Minibinder mutations against ribosomal protein eL33

The binder covers a patch of strands and loops on eL33, a large ribosomal subunit protein from TACK group archaea. The patch combines hydrophobic side chains with glycines that leave the backbone exposed. No binding was measured, and every structure and effect below comes from a prediction model.

Target sequence: MSITVLKGSTGIIINYRRAKHDQKTNEILIKFPGINSEKTAAKLIGKKIIWESPKGKRIKGKIVATHGKKGTLRARMEKGIPGEAIGGQVILY

Starting binder, 87 residues: DEEEEESLEEIQRLLREFQAFRRELSREPKPKGKVKLVERYLERNKRRYKRYKKNGDANDDAVEWYQTIENALERMLERVKERLKNQ

The two are predicted to dock like this:
């Protein structure tokens, strides 16, 4: 068994990364089950993710940095993520 | 390790239930109804978290995920309440 996160693994969008006066809805914080440390999370930097809306809209993005010490990751999406996506899933592809 | 497997199973169960809730929420057409659904689910999640902590040594990863889901629910509630206010 490897600690490597495989293509197809799912994570969850936990919040926008955001400043309160700057509505950068394309920067988000995400977390994957099993990724619990900064070192493990760092292995995912550069990997691609996708979010799919209930209507089938797909927004691609990339993991760009770690965030904190407990495995949270920062991602930059190609388009702004709607508020209804908070709590939704992202998929590594 | 058995402890890691048990905590991962709990986290996955929590996430599966959360995604099912999100689907139920998406089917509710009225903002007032959405607020009630989120409030009930938030309260239920807090009780589940409290029970989880009481039944044995809480795993730090699972505790973090309970808090992550609670924070997401609070943000969802805030957004739906804003829609109700603007109606």
């Amino acid at each position: 068994m490897s600690i490597t996160v495989l293509k197809g693994s799912t994570g969850i969008i936990i919040n926008y990364r955001r400043a309160k006066h700057d509505q950068k809805t394309n920067e988000i914080l995400i977390k994957f089950p099993g990724i619990n440390s900064e070192k493990t999370a760092a292995k995912l930097i550069g990997k691609k993710i996708i979010w799919e809306s209930p209507k089938g809209k797909r927004i691609k993005g990339k993991i760009v940095a770690t965030h904190g010490k407990k495995g949270t990751l920062r991602a930059r999406m190609e388009k702004g993520i709607p508020g209804e996506a908070i709590g939704g899933q992202v998929i590594l592809y | 390790d058995e402890e890691e497997e048990e905590s991962l199973e709990e986290i996955q169960r929590l996430l599966r239930e959360f995604q099912a809730f999100r689907r139920e929420l998406s089917r509710e057409p009225k903002p007032k109804g959405k607020v009630k659904l989120v409030e009930r689910y938030l309260e239920r999640n807090k009780r589940r978290y409290k029970r989880y902590k009481k039944n044995g040594d809480a795993n730090d990863d699972a505790v973090e995920w309970y808090q992550t889901i609670e924070n997401a629910l609070e943000r969802m509630l805030e957004r739906v309440k804003e829609r109700l206010k603007n109606q």

Initially, binder helix 1 lies across target I12, P33 and the stretch from E84 to Q89, using L8, L15, F18, Q19 and R22. Binder helix 3 places W65 against target I12, K31, F32 and P33, while its D61, T68, R75 and R79 meet target N36, I14, N15 and G83, respectively. Each design mutates the baseline, meaning the best binder so far.

The first design, E10T/E64D, is predicted to boost binding. Binder position 10 makes no steady contact with either side chain. E64 only grazes target K31 and K70, whereas D64 forms a salt bridge with K31 and rests against K70. The shorter side chain probably places its charge better, although both mutations arrive together. This design becomes the baseline.

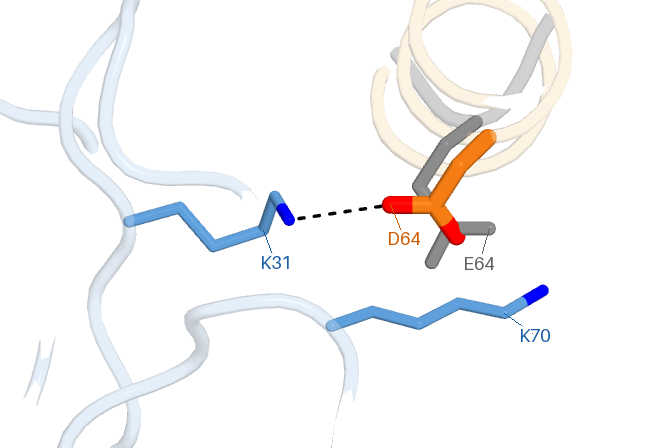
E64D beside target K31 and K70, with the old side chain gray, the new one orange and target residues blue. These views use one predicted model apiece and draw its polar contacts as dashes; a bond that most other predictions lack is treated as absent in the text.

With E5V/R22G, predicted affinity falls sharply, and the model cannot place the binder reliably. Binder E5 has no steady contact, but R22 hydrogen-bonds to the backbone of target I86 and G87. Glycine has no side chain to do this and also tends to destabilize helices, making R22G the likelier cause.

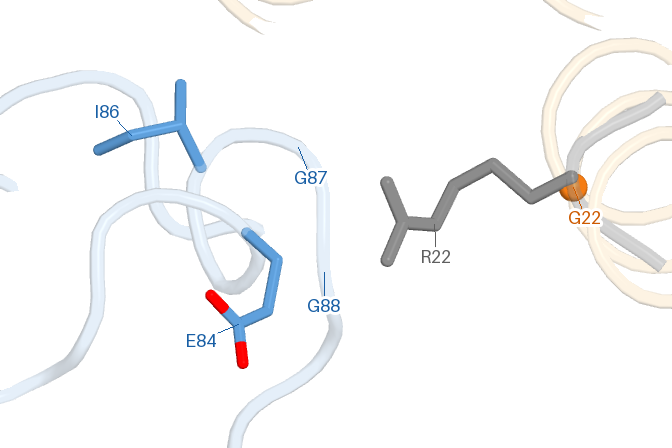
R22G laid onto the baseline pose, near target E84, I86, G87 and G88.

For L8I/Q12D, the predicted effect is strongly negative, with no dependable binding position. In the baseline, binder L8 sits against target P33 and Q12 brushes it. The mutations put a differently branched side chain and a negative charge beside this nonpolar ring, and this design alone cannot separate their effects.

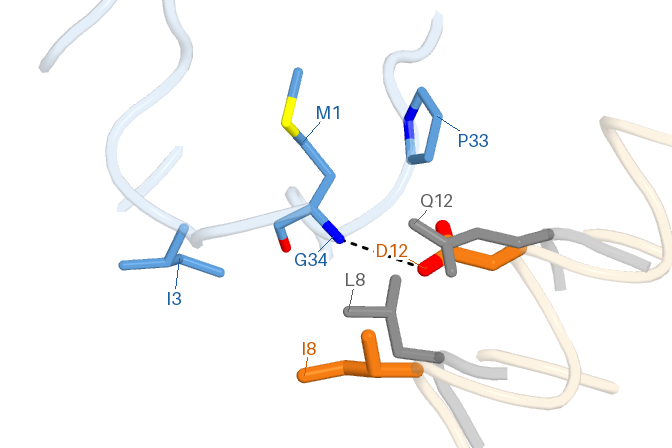
L8I/Q12D near target P33 and G34.

R22Q/R79A is predicted to diminish binding greatly, leaving the complex uncertain. Both binder arginines donate hydrogen bonds to the target backbone, R22 at I86 and G87, and R79 at G83. Glutamine is shorter and uncharged, and alanine has no side-chain donor, so both grips may be lost.

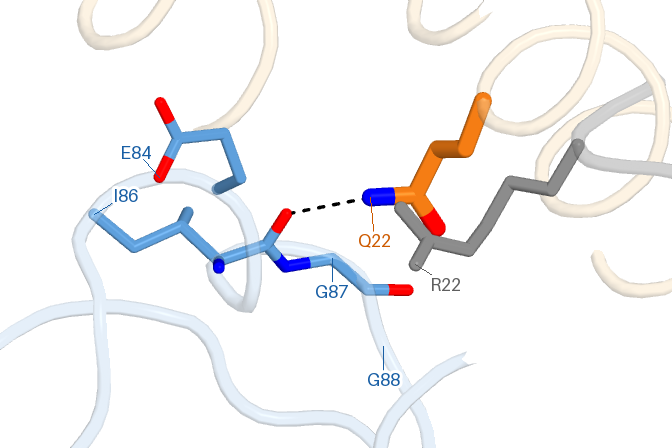
R22Q near target E84, I86, G87 and G88.

Predicted affinity decreases with Q19E/R75V. Binder Q19 lies against target Q89, which E19 hardly reaches. V75 keeps the arginine's contacts with target N15 and I86, but elsewhere binder I11 leaves target P33 and R79 loses its bond to target G83. These losses may outweigh new contacts at target N36 and I86.

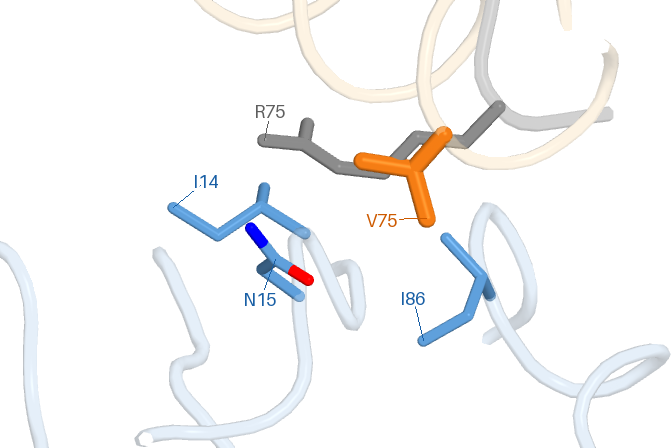
R75V near target I14, N15 and I86.

E5F/R79Y leaves predicted binding essentially unchanged. Binder position 5 stays out of the interface. Y79 still lies against target G83 and trades the arginine's backbone bond there for packing and a hydrogen bond with target E84, apparently an even exchange. The baseline stays.

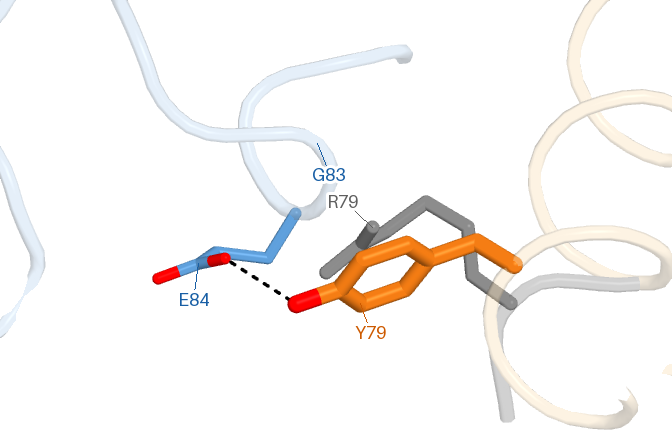
R79Y beside target G83 and E84.

The predicted effect of L8I/R75S is about neutral. Binder I8 lacks the leucine's contact with target P33. S75 gives up target I86 but hydrogen-bonds to target N15, while binder M76 takes up contact with I86. Since L8I is tolerated here, Q12D is the stronger suspect in the earlier L8I/Q12D result.

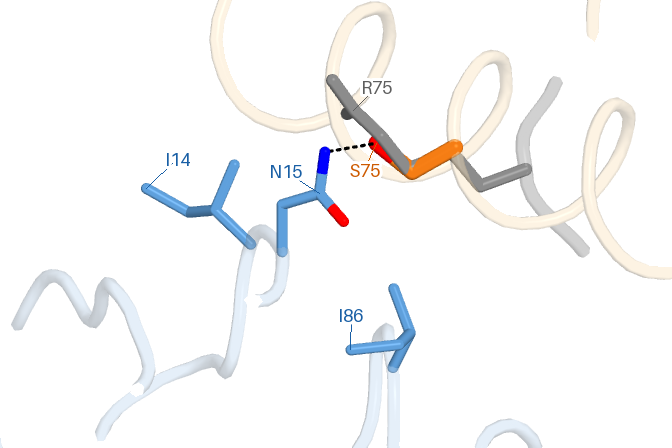
R75S near target I14, N15 and I86.

With F18M/R79Q, predicted affinity holds roughly level. Binder F18 rests on target G87, while M18 only skims G87 and I12. Q79 preserves the hydrogen bond to the backbone of target G83, suggesting that a neutral amide can stand in for arginine here. The baseline is kept.

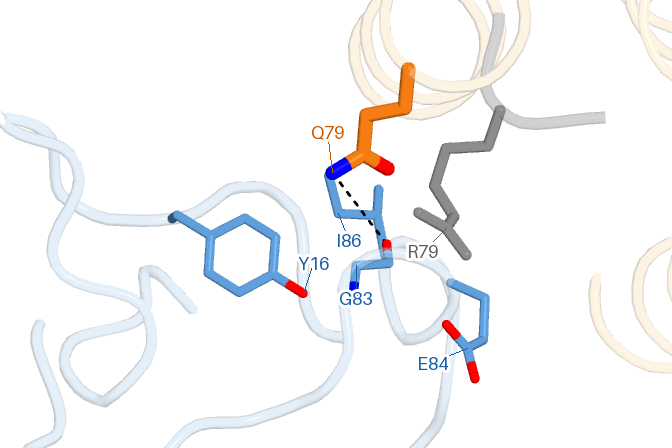
R79Q near target Y16, G83, E84 and I86.

Predicted binding is reduced by D64Q/R79E. Binder Q64 still touches target K70 but has no charge for the salt bridge with target K31. E79 stays against target G83 without the backbone bond, as expected of a carboxylate that cannot donate one. Either loss could contribute.

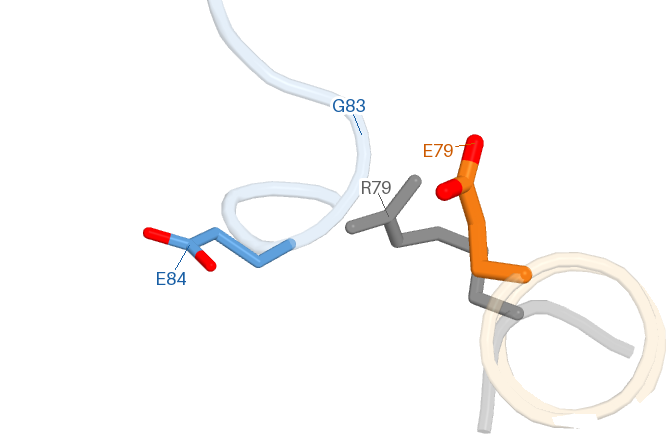
R79E beside target G83 and E84.

For D1R/D64E, predicted affinity falls. Binder position 1 makes no steady contact before or after. Restoring glutamate at 64 keeps the charge and the contact with target K70, yet loses the salt bridge with target K31. Together with the first design, this suggests that side-chain length matters as well as charge.

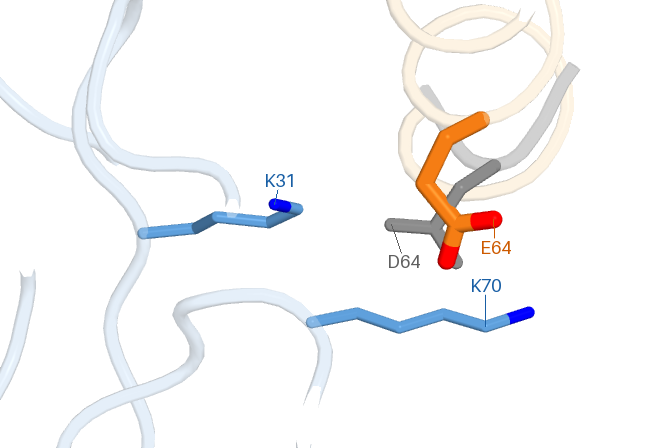
D64E beside target K31 and K70.

F18V/D64Y has a large negative predicted effect, and no reliable complex emerges. At binder position 18, valine may be too short to reach target G87 as phenylalanine does. Tyrosine at 64 replaces the charged partner of target K31 with a bulky neutral ring. Their separate costs are unknown.

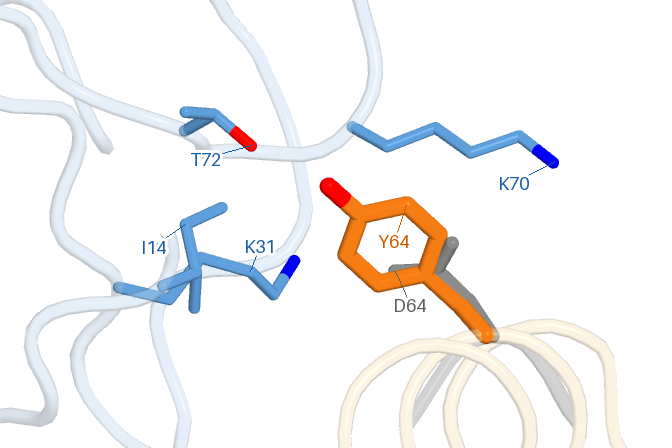
D64Y laid onto the baseline pose, near target I14, K31, K70 and T72.

Predicted affinity decreases steeply for D61E/A72R, whose placement on the target is uncertain. Binder D61 lies against target N36, and A72 just reaches target G87. A long, charged arginine plausibly crowds the space that alanine occupies, though the longer acid at 61 may also contribute.

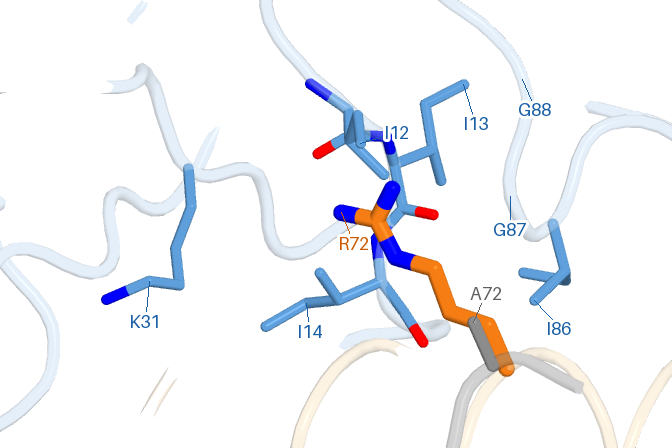
A72R laid onto the baseline pose, near target I12, I14, I86 and G87.

With F18H/S26Q, predicted affinity rises. Where binder F18 only rests on target G87, H18 hydrogen-bonds to its backbone, a polar ring suiting an exposed peptide group. Q26 reaches target P54, whereas serine has no steady contact, and binder L15 now also touches target G11. Either mutation may help, and both enter the baseline.

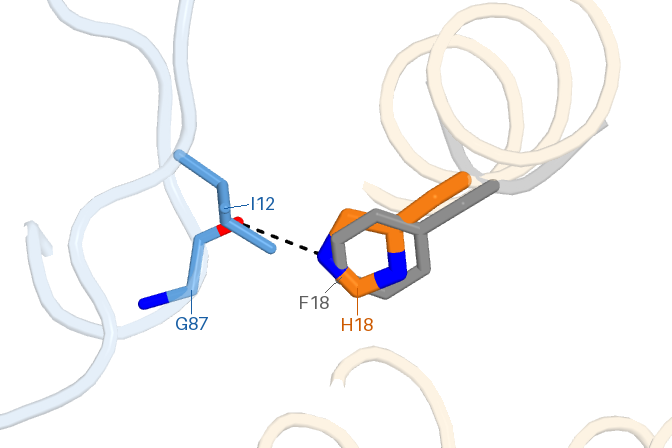
F18H beside target I12 and G87.

R22N/A72Q is predicted to diminish binding severely, and the model finds no convincing arrangement. In this baseline, binder R22 bonds to the backbone of target E84 and I86 and lies along G87 and G88, a span probably beyond asparagine. Glutamine at 72 adds polar bulk where alanine grazes target I12 and G87.

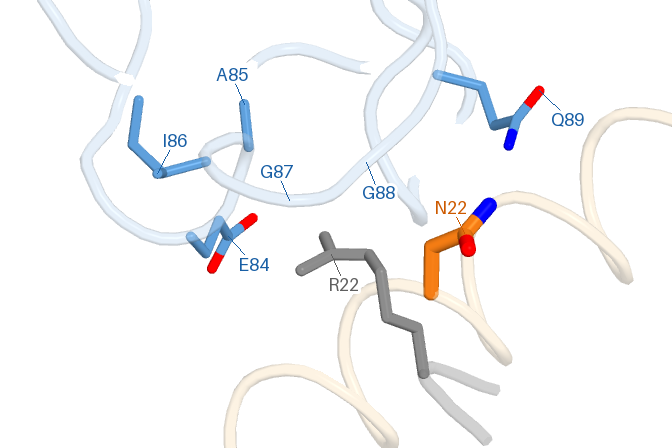
R22N near the target stretch from E84 to Q89.

The predicted effect of E4A/N45H is positive. Neither binder position, in helices 1 and 2, has a steady target contact before or after. Elsewhere, binder R75 gains a bond to the backbone of target I14, and T68 leaves target K31. The contacts give no direct explanation, but both mutations are carried forward.

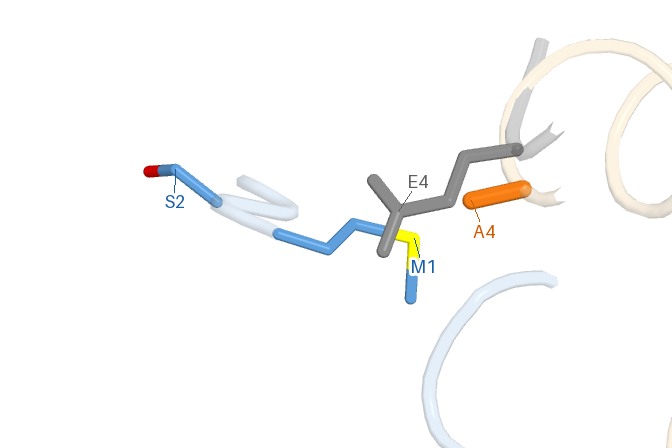
E4A with target M1 and S2.

Predicted binding is improved by A72V/R75Y. Binder V72 packs against target I14, where alanine only brushes I12 and G87. Y75 exchanges the arginine's contacts with target I14 and N15 for packing on target I86. Binder Q19 and R22 also gain bonds to the backbone of target G87. Better hydrophobic coverage of the isoleucines is a plausible reason, and the pair is kept.

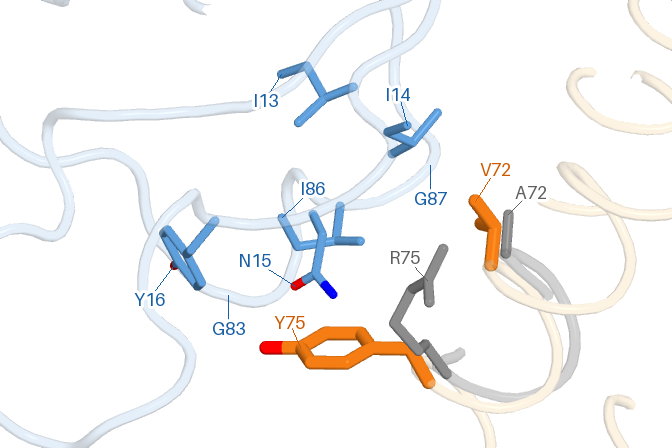
A72V/R75Y near target I14, N15, I86 and G87.

This design is the best overall, carrying E4A/E10T/F18H/S26Q/N45H/E64D/A72V/R75Y. Its predicted affinity is far higher than that of the starting binder, and its interface is modelled with confidence.

Final binder: DEEAEESLETIQRLLREHQAFRRELQREPKPKGKVKLVERYLERHKRRYKRYKKNGDANDDAVDWYQTIENVLEYMLERVKERLKNQ

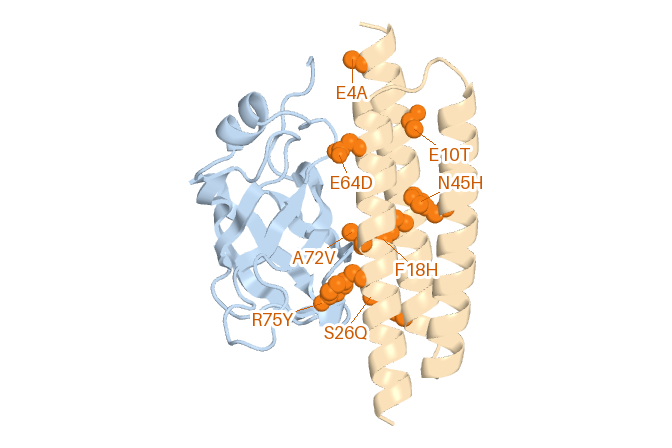
The final complex, with the target pale blue, the binder pale orange and side chains that differ from the start shown as orange spheres.

The predictions favor hydrogen-bond donors facing the target backbone from E84 to G87, supplied by binder H18, Q19 and especially R22. They also favor hydrophobic cover, with binder L8, I11, L15 and W65 around target I12 and P33, T68 and a compact V72 on target I14, and Y75 on target I86. Around this core, binder D64 offers a short acid to target K31, D61 bonds to target N36, and Q26 reaches target P54. Binder position 79 is more permissive, accepting arginine, glutamine or tyrosine.

Every design that replaces binder R22 or D64 has lower predicted affinity, as do those with a long polar side chain at 72, valine at 18, or a new acid at 12, 19 or 79. These are the changes to avoid, bearing in mind that each is tested only alongside a second mutation.